# Designing a minibinder for a DUF317 domain-containing protein

The target is a DUF317 domain-containing protein from Betaproteobacteria.

Target sequence: MLDAVRRWLTWGGALPNWEDFVAWARDHQWTLKRTIAHDGWAMDHNPAHAGWRIEWGPAQRSFMSSHEFRIRFEVAQNSDVQALVLDRPLLARLDHEVYAQFTDNVQTRLDEETPEEMRWLAMHAKLSPNQMGVPLRDRYGAISNDAAWVSHWLAGPIADALKQRAEAMPIEAVSAEPFILRLSRGQVVIRQAAATPRAHVLETCIAVAEAVDAALRKTA

Starting binder sequence: MKLGFKDLKKAGLTADELFKDPEKSAEILKEYYKKIDPNAKVSYKKFKNKNVVPLEFNGYIYYFIRKEYEGKIAYNVMVEPKYKD

Here is the predicted structure of the unmutated complex.
């Protein structure tokens, strides 16, 4: 059962593309550390991004691939909004998986294990194509308890960052390695599936995070 | 104690009644559970989506969810603590 070759590659040399990320973190003023489990890394203490944390490691959601980038930061907006913005292939897959668990009421069991993002898919409205807008609707979907607020938010400067990501990440790539943004309780969490970490992929996620942070700071 | 569709049935409620009038259904459940445990707390959390009925019960939120799928009505009950630590 042991994956000795995979563990050897993780322990013996470096994490995938480790030297690239050592150089990248230095050039961009991040403090880079391996995680305690030695299966990923984290970046923080960037003076331009106070309180941000960037990670790469094993996925923390069953619906992501084997590994993911994660970007976490706080925003000053009202904590009542719950929103997801995600690649359409992921939305389609999760929607199917969520509703595959539905049964007649006689056989319905209590579901205590479904991740929060998937619960929101069952509970909240999907933004319509008009609410998503032309630059985003063919590549992204969104779910929220406040669709009007999210629609207005997505019509602003964040749209350019998401469009640029879509141009850099072909639809075929995002079917295998999708993106999801979650806004909840004044926190943004971006997840990008990435079996192998690559700086240009991380840069697209950071650009989205910067646009989101700038937009939500102004509207606090 | 937990709150699922089997428990609604014990209180004399159908799924159709729950989704048609969730406020009335919550009152029926409150009356039913007061007979069992005078300290039981049942309340409806108003929700925009008519296919979702959130019921607070003893520190948890039970989201009763209805959806039409492939021409049939299907259900789920998703549960979370009222507040996460």

All structures and binding effects here are computed predictions, and none has been tested experimentally.

## 1. Lys6Trp and Phe47Trp

With Lys6Trp and Phe47Trp, the binder is predicted to bind far worse. In the parent sequence, Lys6 in helix 1 only grazes target Val106, while the loop residue Phe47 rests against target Met123 and His124. The variant has no reliable modeled placement. A bulky indole may be hard to accommodate, but either substitution could be responsible.

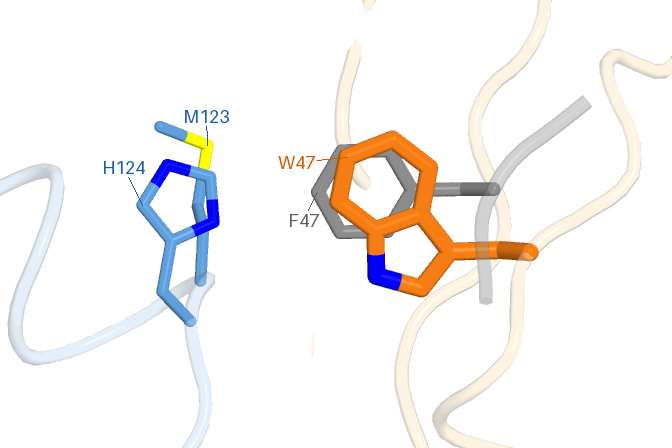
Phe47Trp beside target Met123 and His124, with the old side chain in gray, the new one in orange and target residues in blue. Dashes in these pictures mark polar contacts in a single prediction; some don't hold up in repeat predictions, and the text doesn't count them.

## 2. Tyr63His

Tyr63His is predicted to bind better and becomes the parent sequence. On binder strand 3, both the old and new rings lie against target Met123. The smaller imidazole may fit more comfortably beside the methionine, although the unchanged contact does not explain the gain.

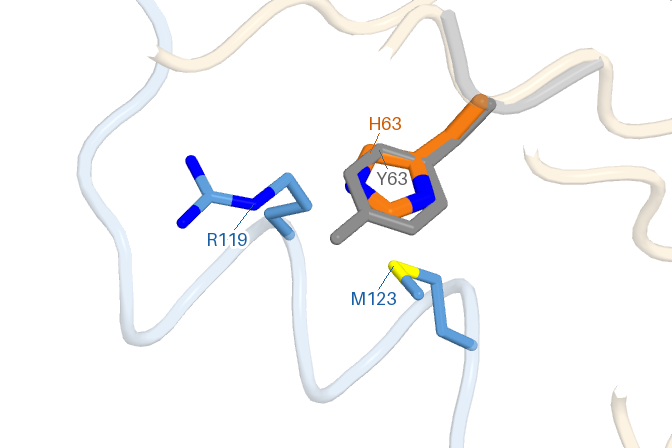
Tyr63His with target Arg119 and Met123.

## 3. Met78Thr

Predicted binding is far worse with Met78Thr. From binder strand 4, methionine reaches target Asp111, Arg119 and Ala122, whereas the threonine variant cannot be positioned with confidence. A short, polar side chain probably leaves this space unfilled, so Met78 stays.

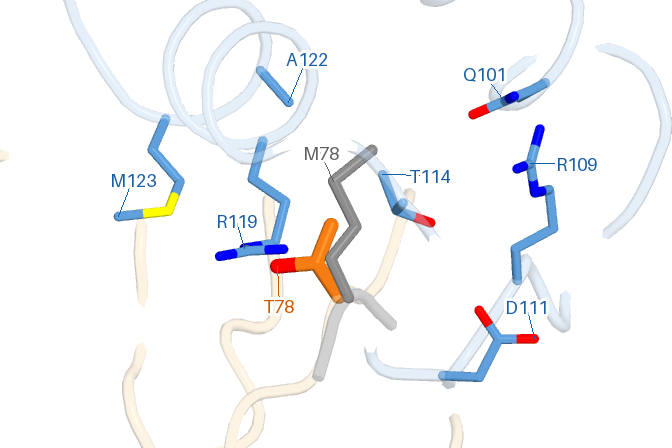
Met78Thr amid target residues including Asp111, Arg119 and Ala122.

## 4. Lys2Ile and His63Ile

The combination of Lys2Ile and His63Ile is predicted to bind far worse. Ile2, in the binder's N-terminal loop, still touches target Leu110 but cannot form lysine's salt bridge with target Glu112. Ile63 keeps the contact with target Met123. Elsewhere, binder Phe5 and Tyr75 both lose target Asn105, and Phe5 also loses target Thr108. The missing charge pair is a plausible cause, though neither substitution is tested alone.

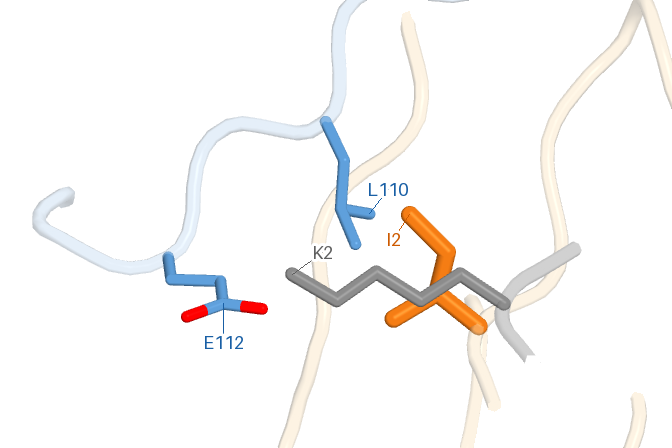
Lys2Ile with target Leu110 and Glu112.

## 5. Phe47Tyr and Ala74Phe

Together, Phe47Tyr and Ala74Phe yield a design predicted to bind worse. Tyr47 adds hydrogen bonds to target His124 and the Met123 backbone, but gives up the nonpolar contact with Met123. On strand 4, Phe74 meets target Phe102 and Thr103 as alanine does, while binder Tyr69 loses target Tyr99. The new hydrogen bonds apparently do not offset the pair's costs.

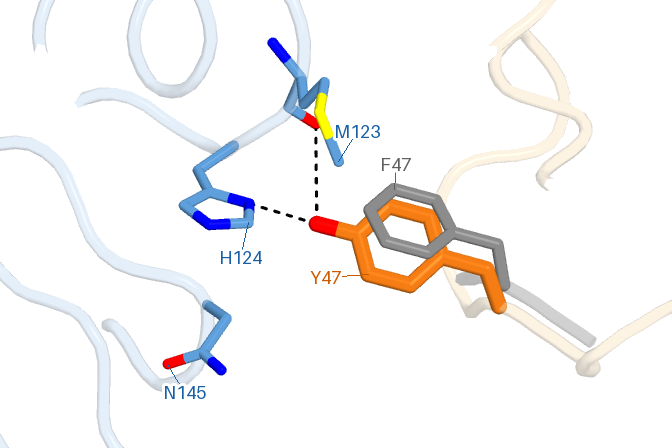
Phe47Tyr with target Met123, His124 and Asn145.

## 6. Lys67Asp

The trial of Lys67Asp gives far worse predicted binding. In the parent sequence, this strand 3 lysine lies along target Phe102 and Ala122; with aspartate, no dependable binding arrangement emerges. Lysine's long hydrocarbon stem likely suits these nonpolar neighbors better than a short carboxylate that is costly to strip of water.

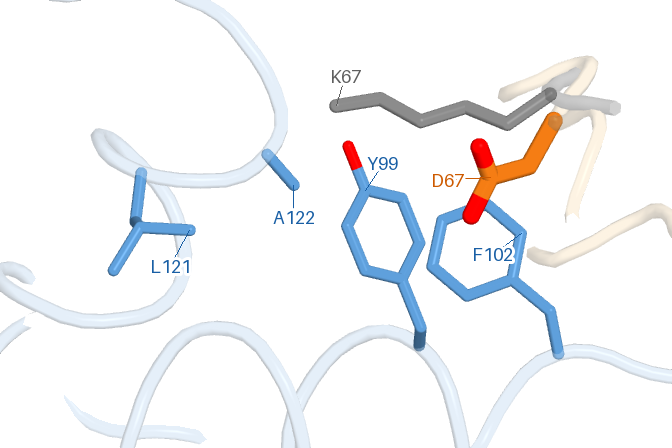
Lys67Asp, overlaid on the parent's pose, with target Tyr99, Phe102, Leu121 and Ala122.

## 7. Phe5His and Arg66Met

A binder carrying Phe5His and Arg66Met is predicted to bind far worse. Phe5 in helix 1 covers target Asn105 and Thr108, but histidine only brushes Thr108. On strand 3, Arg66 has a marginal contact with target Phe102, and methionine has no persistent partner. Binder Ile65 gains target Met123, while binder Tyr75 loses target Asp104. The smaller, more polar ring at position 5 is the likelier cause, though the effects are not separated.

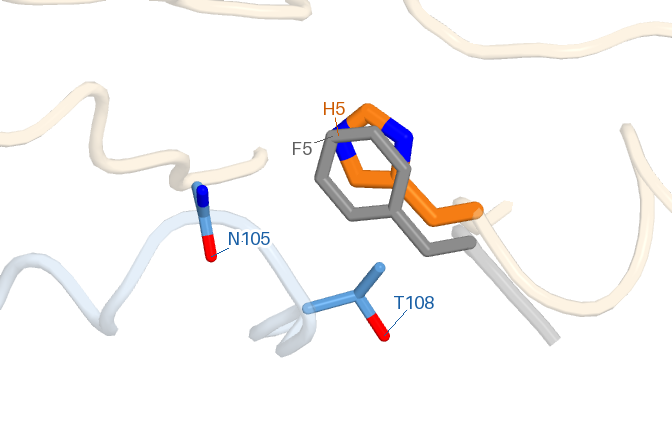
Phe5His with target Asn105 and Thr108.

## 8. Ile65Val and Lys84Val

Pairing Ile65Val with Lys84Val makes predicted binding far worse. Valine on strand 3 retains isoleucine's contact with target Phe102. Near the binder's C-terminus, Val84 removes a positive charge close to target Arg185 and makes no lasting contact itself. Binder Lys48 also loses its hydrogen bond to the backbone of target Asn145. Relieving repulsion would ordinarily help, and these contacts do not readily explain so large a drop.

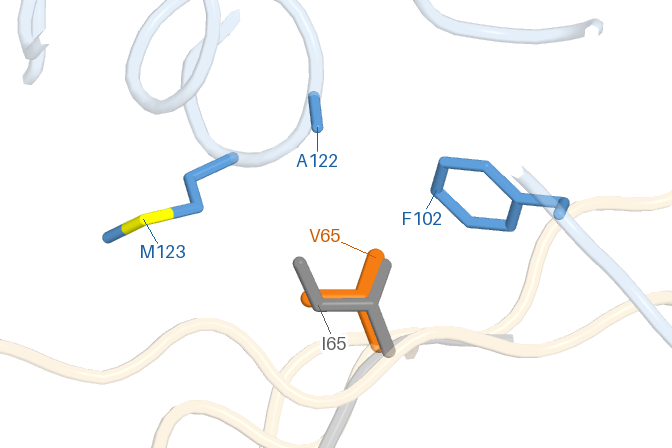
Ile65Val with target Phe102, Ala122 and Met123.

## 9. Lys2Tyr and Lys67Phe

The Lys2Tyr and Lys67Phe variant is predicted to bind far worse. Tyr2 leaves target Leu110 and the Glu112 salt bridge for target Gln107. Phe67 keeps target Phe102 and Ala122 and adds Asp95, Val98 and Tyr99.

The whole binder shifts: its Tyr69 gains target Asp95 and His96, and its Lys72 gains target Tyr99. Meanwhile, binder Phe5 loses target Asn105 and Thr108, and binder Phe47 loses target His124. Extra contact along one helix seems a poor trade for these anchors.

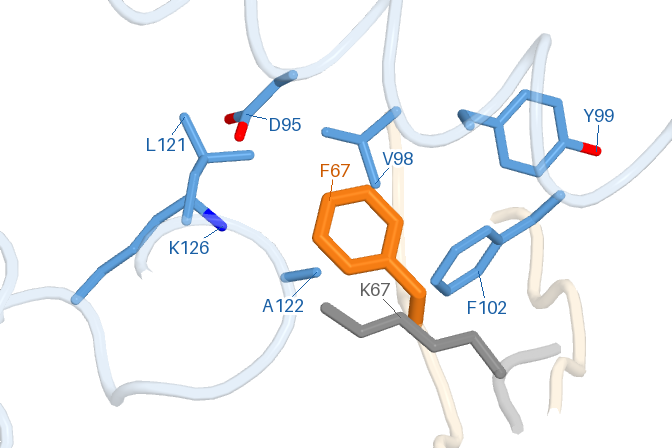
Lys67Phe among target residues including Asp95, Val98, Tyr99, Phe102 and Ala122.

## 10. Phe47Leu and Lys67Gly

With Phe47Leu and Lys67Gly, the prediction is for far worse binding. The variant's position on the target is uncertain. Leucine removes the aromatic ring beside target Met123 and His124, while glycine removes the side chain beside target Phe102 and Ala122 and may loosen the binder's strand. Either change could contribute.

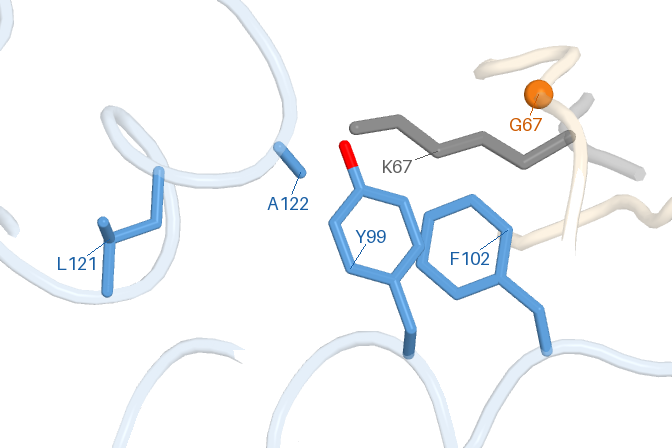
Lys67Gly with target Tyr99, Phe102, Leu121 and Ala122.

## 11. Tyr69Phe and Val79Arg

Introducing Tyr69Phe and Val79Arg leaves the design predicted to bind far worse. On strand 3, Phe69 no longer holds tyrosine's contact with target Tyr99. On strand 4, Arg79 still touches target Leu110 and Glu112 and forms a salt bridge with the latter, but loses valine's backbone hydrogen bond with target Asp111.

Binder Lys2 gains close contact with Glu112, while binder Phe5, Phe47 and Lys48 lose target Asn105, His124 and Asn145, respectively. The added salt bridge appears unable to compensate for the disturbed backbone pairing and other losses.

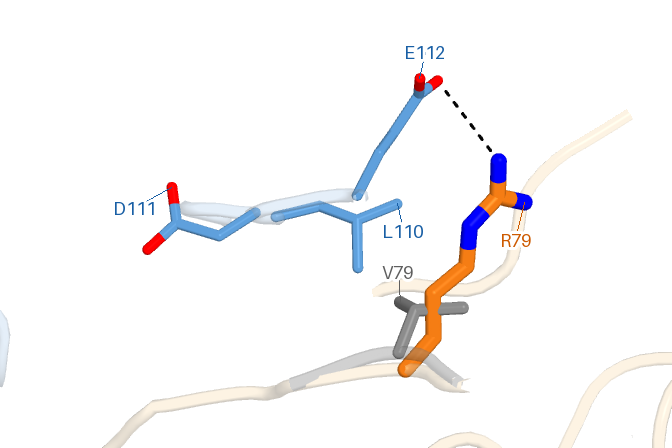
Val79Arg with target Leu110, Asp111 and Glu112.

## 12. Ala74Ile and Met78Phe

The design with Ala74Ile and Met78Phe is predicted to bind better, and both substitutions enter the parent sequence. Ile74 presents more nonpolar surface to the same target residues, Phe102 and Thr103. Phe78 retains methionine's contacts with target Asp111, Arg119 and Ala122 and also reaches Phe102 and Thr114, although binder Glu80 loses some contact with Arg119. The ring plausibly fills this site more completely, but the gain belongs to the pair.

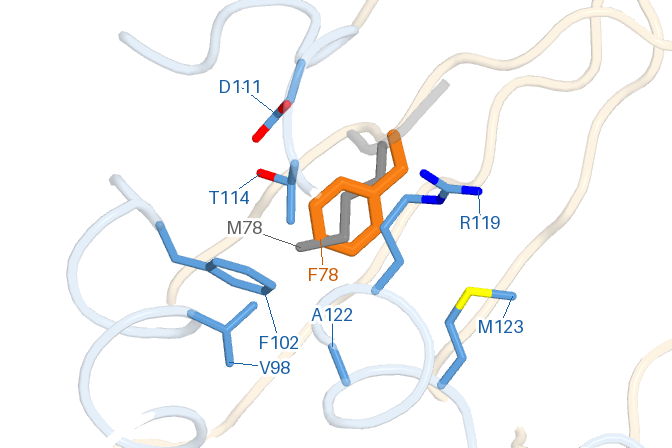
Met78Phe among target residues including Phe102, Asp111, Thr114, Arg119 and Ala122.

## 13. Phe5Leu and Tyr62Arg

Far worse binding is predicted for Phe5Leu with Tyr62Arg. In the parent sequence, Phe5 sits against target Asn105 and Thr108, and Tyr62 on strand 3 meets target Leu110. The variant yields no trustworthy arrangement. Losing both rings, and placing a charge beside a leucine, may undermine the binder's hold on this target loop.

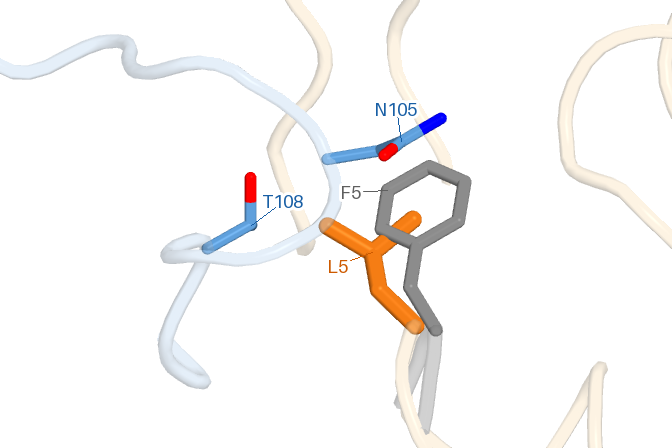
Phe5Leu, overlaid on the parent's pose, with target Asn105 and Thr108.

## 14. His63Arg and Val79Ile

His63Arg combined with Val79Ile is predicted to bind far worse. The parent's contacts, His63 with target Met123 and Val79 with target Leu110, Asp111 and Glu112, cannot be followed because the variant's placement is unreliable. Arginine may be repelled by nearby target Arg119, or isoleucine may crowd the backbone pairing; the trial cannot distinguish these possibilities.

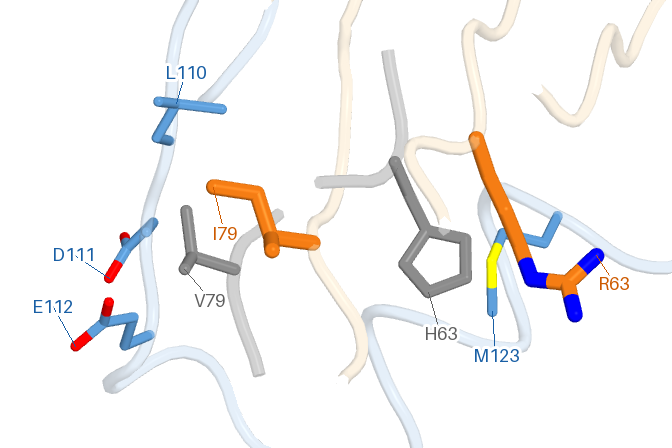
Val79Ile and His63Arg with target Leu110, Asp111, Glu112 and Met123.

## 15. Phe78Ala

On its own, Phe78Ala is predicted to bind far worse. A methyl group cannot span target Phe102, Asp111, Thr114, Arg119 and Ala122 as the ring does, and the modeled complex becomes uncertain. Together with the threonine result, this suggests that binder position 78 needs a large hydrophobic side chain.

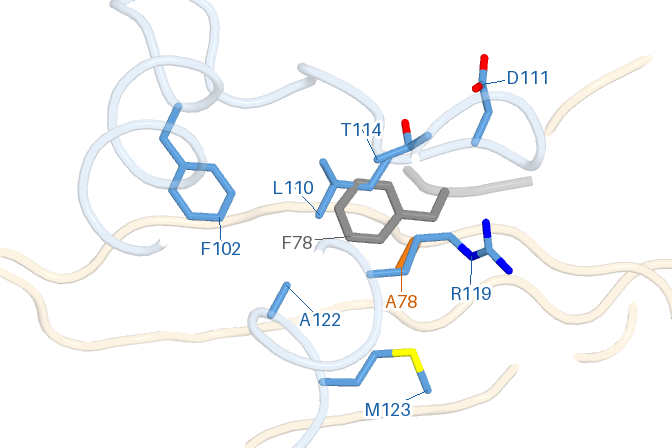
Phe78Ala amid target residues including Phe102, Asp111, Thr114, Arg119 and Ala122.

## Final design

The best design comes from trial 12 and carries Tyr63His, Ala74Ile and Met78Phe. It has a confidently modeled interface and is predicted to bind far better than the starting binder.

Final binder sequence: MKLGFKDLKKAGLTADELFKDPEKSAEILKEYYKKIDPNAKVSYKKFKNKNVVPLEFNGYIYHFIRKEYEGKIIYNVFVEPKYKD

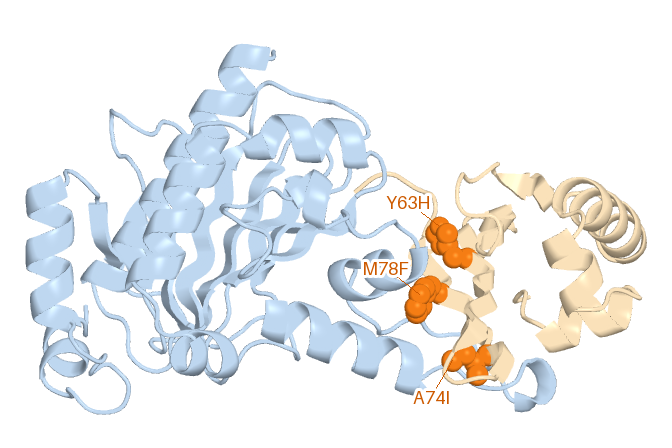
The final complex, with the target in pale blue, the binder in pale orange and side chains that differ from the start as orange spheres.

## What the predictions favor

The predictions favor a binder whose strand 4 forms backbone hydrogen bonds with the target loop, from Tyr75 to target Thr103 and from Val77 and Val79 to target Asp111. Binder position 78 calls for a large hydrophobic residue, with phenylalanine in the best design. Target Phe102 is surrounded by that ring, binder Ile65 and Ile74, and the long stem of binder Lys67. Beside target Met123, histidine is preferred to tyrosine at binder position 63.

Around this center, the favored design keeps aromatic rings at binder positions 5, 47, 62 and 69, and salt bridges from binder Lys2 to target Glu112 and from binder Glu80 to target Arg119. Support for the rings and Lys2 comes from paired substitutions, so their individual roles are less certain, and Glu80 is never varied.

The clearest things to avoid are a small side chain at binder position 78 and aspartate at 67. The predictions also discourage adding contacts at the expense of the backbone pairing or the hold on target Asn105, Thr108 and Met123.